The target is a four helix bundle protein from Empedobacter.

Target sequence: MASHKELKVWQESMDLVVCIYETVKIFPKEELYGLTSQMKRSAVSIPSNIAEGAGRQSQAEFIRFLYIALGSVSELETQLEIAFRLGFIGNLIQFQKSINYIKSMLSKLIKSLRID

Starting binder sequence: DDDDDDDDDDEELEEELEEALDEAEKANNKILKKVEKGGGEDIEELEEELVEIGKKFNKARKLYQKLEDKNPELAKRFEEVKKAMQKLHKIVKQ

Structure prediction before any mutation:
Amino acid sequence: MASHKELKVWQESMDLVVCIYETVKIFPKEELYGLTSQMKRSAVSIPSNIAEGAGRQSQAEFIRFLYIALGSVSELETQLEIAFRLGFIGNLIQFQKSINYIKSMLSKLIKSLRID
Amino acid sequence: DDDDDDDDDDEELEEELEEALDEAEKANNKILKKVEKGGGEDIEELEEELVEIGKKFNKARKLYQKLEDKNPELAKRFEEVKKAMQKLHKIVKQ
């Protein structure tokens, strides 16, 4: 029953992936194998690592994958800042809220697992 | 009837880009003036306005990409609107 699909942080990270995929459609075509590709990979890595960790029997392994997901969030955050500074996107506000929410949920989940 | 249809498509694209830039610039300047006066600011409202300005800019960015630097005057204008939008974003974020 404890499927990763029931985790709020996984659900929110899936929504972020969709948002990123829609967003990069307006990037310059010369970025197809550059920033566009890198942002898609970083975004997909977030829910992927949450799901991988949730499938492990060990709390220590789950925590390890949640830290990997947190690193991917930070990487994506940096890539979004680059895109904004380059003028590929018109605002960071929507993304910053989503990123901060996911970071908070990952941190709370990790803390919860360490107590148990 | 030897005219190139590609030139007509570029003219329509330039008109659409100019309109999108006008919309983004007008929305950005309205909020910039409100923020510079410093009165009655609701942070949630300002963030919503930045998102809406960003959507207008994204439309212009998409049109600008299709133009591929064929119109230097519109390219210069695009850069000016980009800088104005980024300035407002910095002010709201601080």

All structures and binding changes here are computed rather than measured, reflecting a model's assessment of each variant's interface.

Problem: What does E47->L/Q65->R, in the binder's second helix, do to the starting design?

Solution: The pair is predicted to be neutral. L47 still touches target I93 but gives up the salt bridge to target K97. R65 keeps the hydrogen bond to the target's F27 backbone and trades target P28 for I26 and K29, while binder E68 gains a salt bridge to that lysine. Gains and losses may cancel, and the starting design remains the running best.

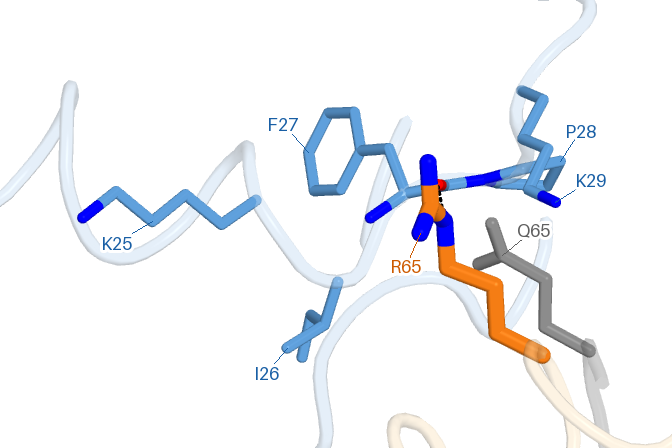
Q65->R beside target I26, F27, P28 and K29, with the old side chain gray, the new one orange and target residues blue. These views use one predicted model apiece and draw its polar contacts as dashes; some don't hold up in repeat predictions, and the text doesn't count them.

Problem: How does H89->T, in the binder's third helix, fare?

Solution: It is predicted to weaken binding greatly. H89 lies against target F84, N91, L92 and I93 and hydrogen-bonds to the L92 backbone. The shorter threonine probably cannot span this patch, though the variant has no reliable placement on the target to confirm that. The change is dropped.

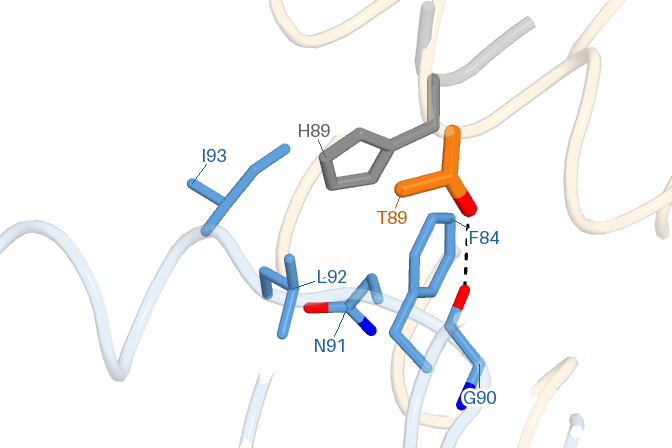
H89->T with target F84, N91, L92 and I93.

Problem: What follows from F57->L/N58->Q in the second helix?

Solution: This variant is expected to be a far weaker binder and is discarded. F57 rests on target I89 and G90, while N58 touches target I26 and hydrogen-bonds to the G90 backbone. Losing the ring or lengthening the amide could spoil this fit, but the new complex is too uncertain to tell.

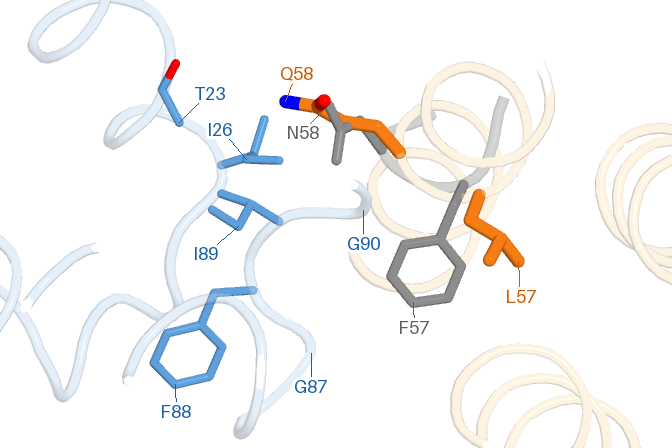
F57->L/N58->Q with target I26, I89 and G90.

Problem: How does R61->K/K62->Y, further along that helix, compare with the running best?

Solution: It is predicted to bind much more weakly and is not kept. R61 originally meets target P28 and F88, and K62 meets target I26. The variant cannot be placed with confidence, and neither change can be blamed alone.

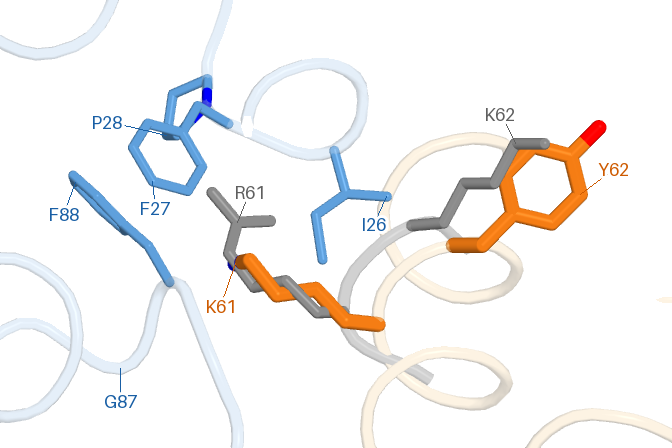
R61->K/K62->Y near target I26, P28 and F88.

Problem: What is the effect of V51->F/K93->Y, in the second and third helices respectively?

Solution: The pair is predicted to be very harmful and is dropped. V51 sits against target I93, whereas binder K93 only grazes target L92, I93 and Q96. An aromatic ring may be too bulky at either position, but no dependable structure shows this.

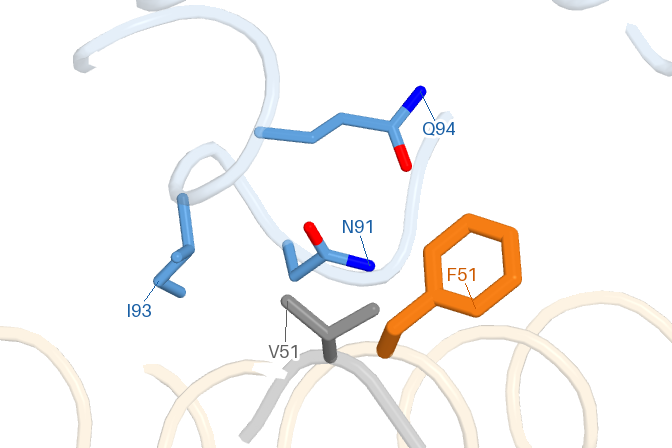
V51->F near target N91, I93 and Q94.

Problem: What happens with R61->V alone, in the second helix?

Solution: It is predicted to strengthen binding and becomes the running best. Arginine touched target P28 and F88, while valine touches target I26 and F88. Binder F57 loses its contact with target I89. A compact nonpolar side chain plausibly suits the hydrophobic I26 and F88 better than a long, charged one.

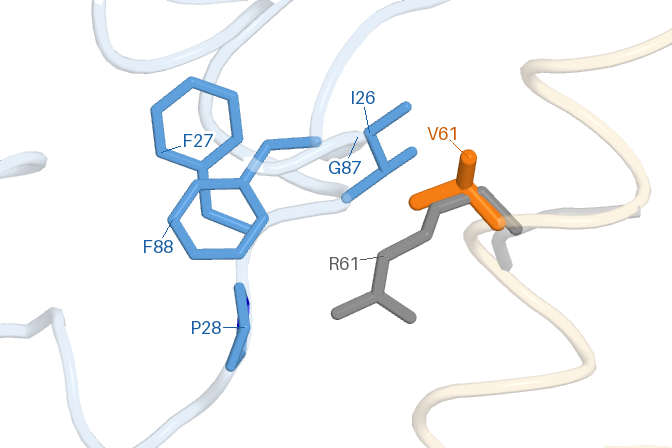
R61->V with target I26, P28 and F88.

Problem: With V61 carried forward, what does F57->Y/N58->D/K62->A do in the same helix?

Solution: The variant is predicted to bind more tightly, and all three changes join the running best. Y57 keeps the ring's contacts with target G87 and G90, regains target I89 and adds a hydrogen bond to the G87 backbone. D58 and A62 preserve their predecessors' contacts, while V61 loses target F88. The tyrosine hydroxyl is an appealing explanation, but its contribution is not isolated.

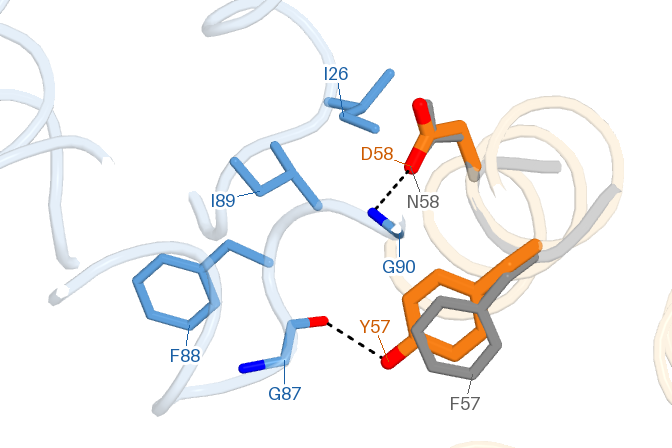
F57->Y/N58->D with target I26, G87, I89 and G90.

Problem: How does V35->I/Q65->N/H89->T, one change in each helix, turn out?

Solution: The combination is predicted to be neutral, so the running best stands. Position 35 has no lasting target contact with either residue. N65 stays on target P28 and adds a hydrogen bond to the target's I26 backbone, while T89 keeps target F84 but loses L92. Elsewhere, the binder's L50 backbone bonds to target N91, V61 regains target F88, and binder K93 leaves target I93. The gains may offset a cost at position 89.

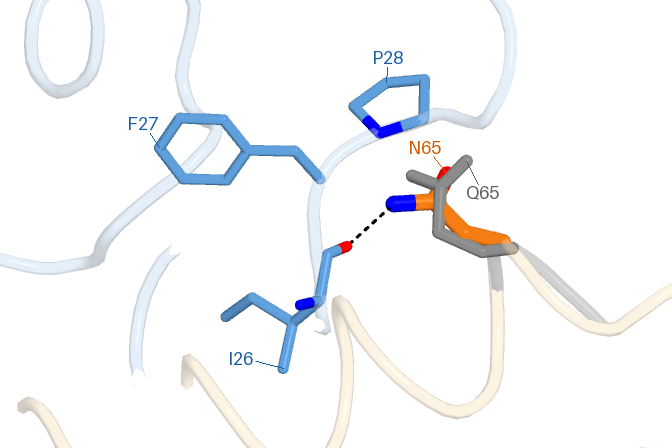
Q65->N beside target I26, F27 and P28.

Problem: What does D9->S in the first helix do?

Solution: It is predicted to be harmless, with no gain, and is not carried forward. Neither residue holds a contact with the target, which probably explains why removing the charge matters so little.

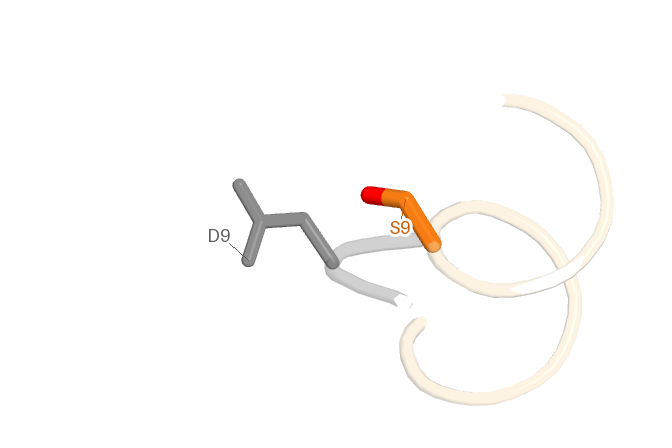
D9->S, with no target residue near enough to draw.

Problem: What does the third-helix change H89->T do by itself to the current running best?

Solution: It is predicted to be strongly deleterious and is rejected. Histidine touches target F84 and L92, but threonine reaches only F84. This suggests that V35->I/Q65->N compensated for the shorter side chain earlier.

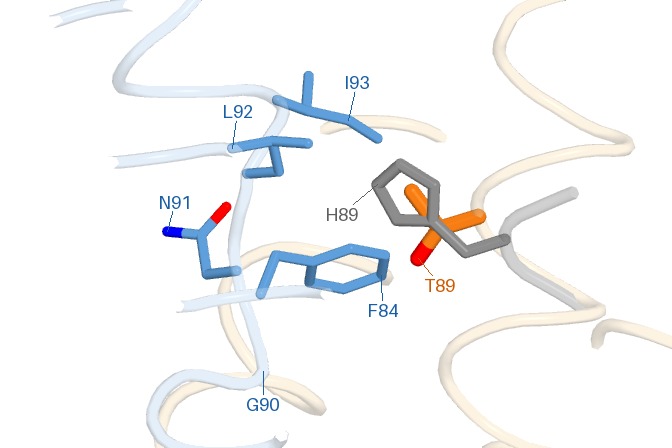
H89->T beside target F84 and L92.

Problem: How does Q86->Y/H89->N, in the third helix, compare?

Solution: It is expected to be a weaker binder and is set aside. Y86 lies against target F84 and R85 but lacks glutamine's hydrogen bond to the F84 backbone. N89 keeps target F84 and loses L92, and binder K93 loses target I93. Either change could account for the decline.

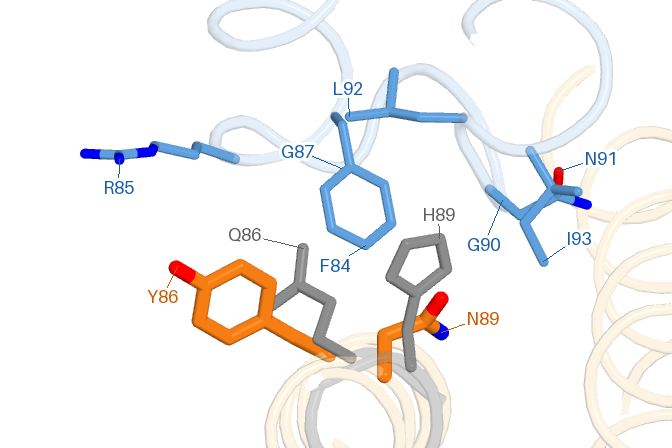
Q86->Y/H89->N with target F84, R85, L92 and I93.

Problem: What comes of L74->V/Q86->E/H89->T, all in the third helix?

Solution: The set is predicted to weaken binding and is not kept. Position 74 makes no stable target contact before or after. E86 still touches target F84 but loses the backbone hydrogen bond, consistent with a carboxylate having no hydrogen to donate. T89 again misses target L92. Binder K82 gains a bond to the target's R85 backbone, while V51 loses target I93. The separate effects cannot be untangled.

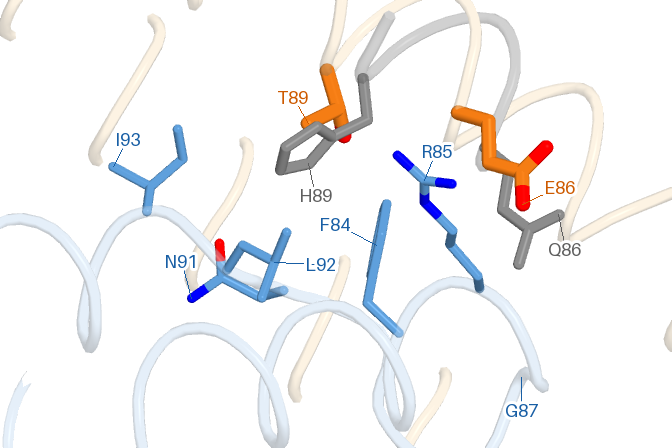
Q86->E/H89->T with target F84, R85 and L92.

Problem: What is the result of D58->L in the second helix?

Solution: The variant is predicted to bind far more weakly and is discarded. Aspartate, like the original asparagine, touches target I26 and hydrogen-bonds to the target's G90 backbone. Leucine is similar in size, but its side chain cannot make that bond. This is a likely cause, although the variant's position on the target is unresolved.

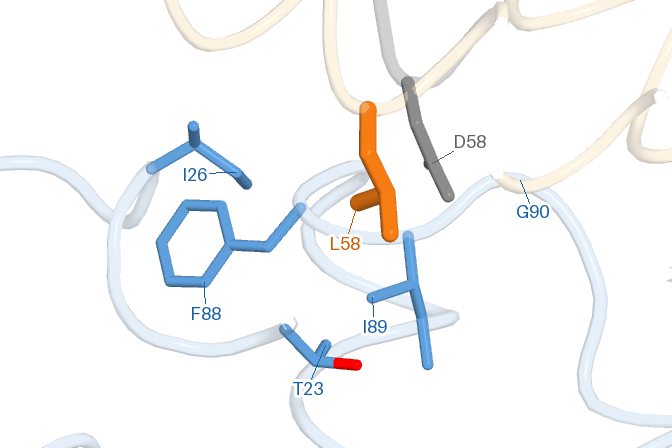
D58->L near target I26, I89 and G90.

Problem: How does Y57->E/M85->T, spanning the second and third helices, fare?

Solution: It is predicted to be highly deleterious and is dropped. Y57 covers target G87, I89 and G90, and binder M85 also rests on G90. Glycine leaves the backbone exposed, so this loop may need large side chains to cover it. With no trustworthy structure for the variant, that remains a guess.

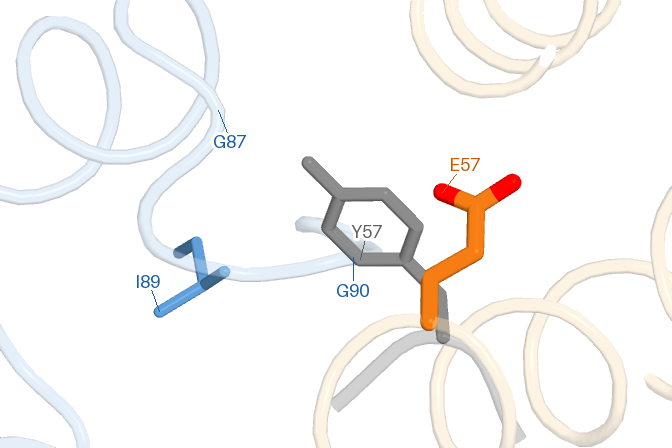
Y57->E beside target G87, I89 and G90.

Problem: What does V61->E do in the second helix?

Solution: It is predicted to weaken binding sharply, so valine stays. V61 contacts target I26, whereas the glutamate variant settles into no convincing arrangement. A charge is probably unwelcome on this hydrophobic spot, which also fits the poorer results with arginine and with the variant containing lysine here.

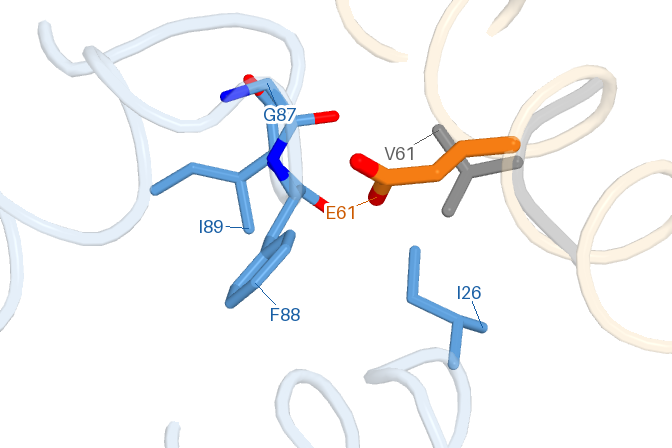
V61->E overlaid on the earlier design's pose, with target I26 and F88.

Problem: What is the effect of V51->I/Q65->N, both in the second helix?

Solution: The pair is predicted to be beneficial and joins the running best. I51 keeps target I93 and also reaches Q94. N65 keeps target P28 and again bonds to the target's I26 backbone. Binder V61 and M85 gain target F88 and F84, respectively. Slightly more bulk at 51 and a shorter amide at 65 may both help, but neither is tested alone.

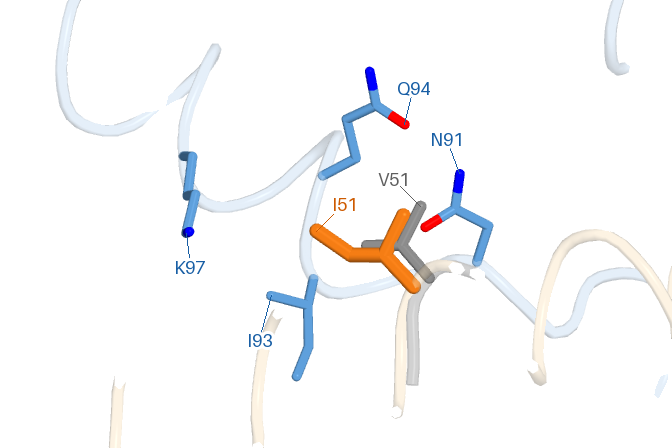
V51->I with target I93 and Q94.

Problem: With I51 and N65 in place, what does M85->N do in the third helix?

Solution: It is predicted to be harmful and is not adopted. Methionine's packing against target F84 and G90 gives way to a hydrogen bond with the G90 backbone. Binder H89 also bonds to that backbone and gains target N91, but loses target I93. The new polar contacts apparently do not repay the lost nonpolar packing.

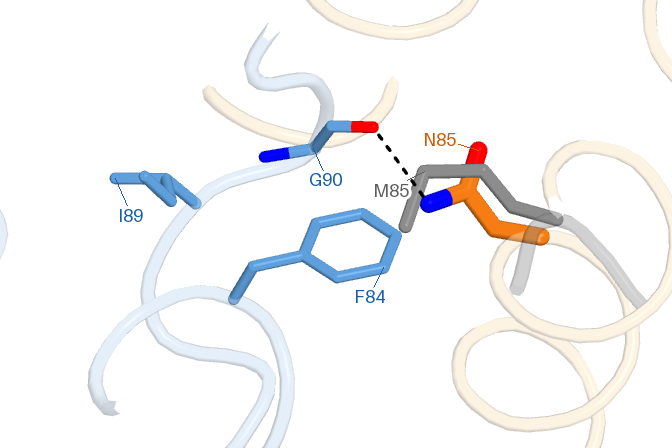
M85->N near target F84, I89 and G90.

The best design overall carries V51->I/F57->Y/N58->D/R61->V/K62->A/Q65->N. It is expected to be a much stronger binder than the starting design, and its interface is predicted with confidence.

Final binder sequence: DDDDDDDDDDEELEEELEEALDEAEKANNKILKKVEKGGGEDIEELEEELIEIGKKYDKAVALYNKLEDKNPELAKRFEEVKKAMQKLHKIVKQ

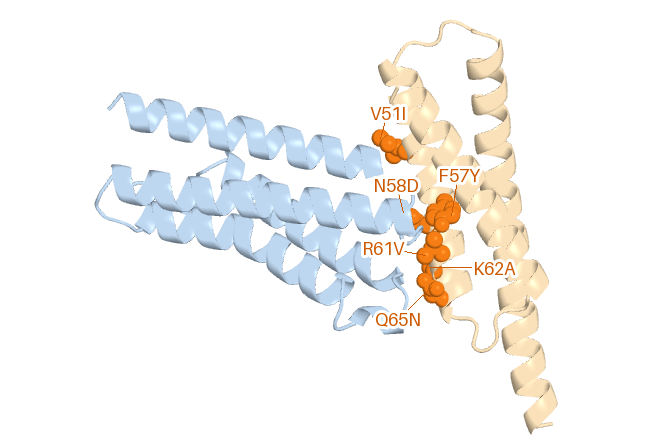
The final complex, with the target pale blue, the binder pale orange and side chains that differ from the start as orange spheres.

The predictions favor a binder whose second and third helices combine nonpolar packing with hydrogen bonds to the target's backbone. On the second helix, they favor a small hydrophobic residue at 61, against target I26 and F88, and a short polar residue at 58, bonding to target G90. With less certainty about individual credit, they support tyrosine at 57 over the target's G87 to G90 loop, asparagine at 65 by the target's I26 backbone, and a branched aliphatic residue at 51 beside L50 on target I93. Alanine suffices at 62.

On the third helix, the predictions favor methionine at 85, histidine at 89 and probably a hydrogen bond donor such as glutamine at 86, all gathered around target F84. They argue against charge at 61, leucine at 58, and shorter polar residues at 85 or 89. A ring at 51 and loss of the ring at 57 also look risky, though each appears only alongside another change.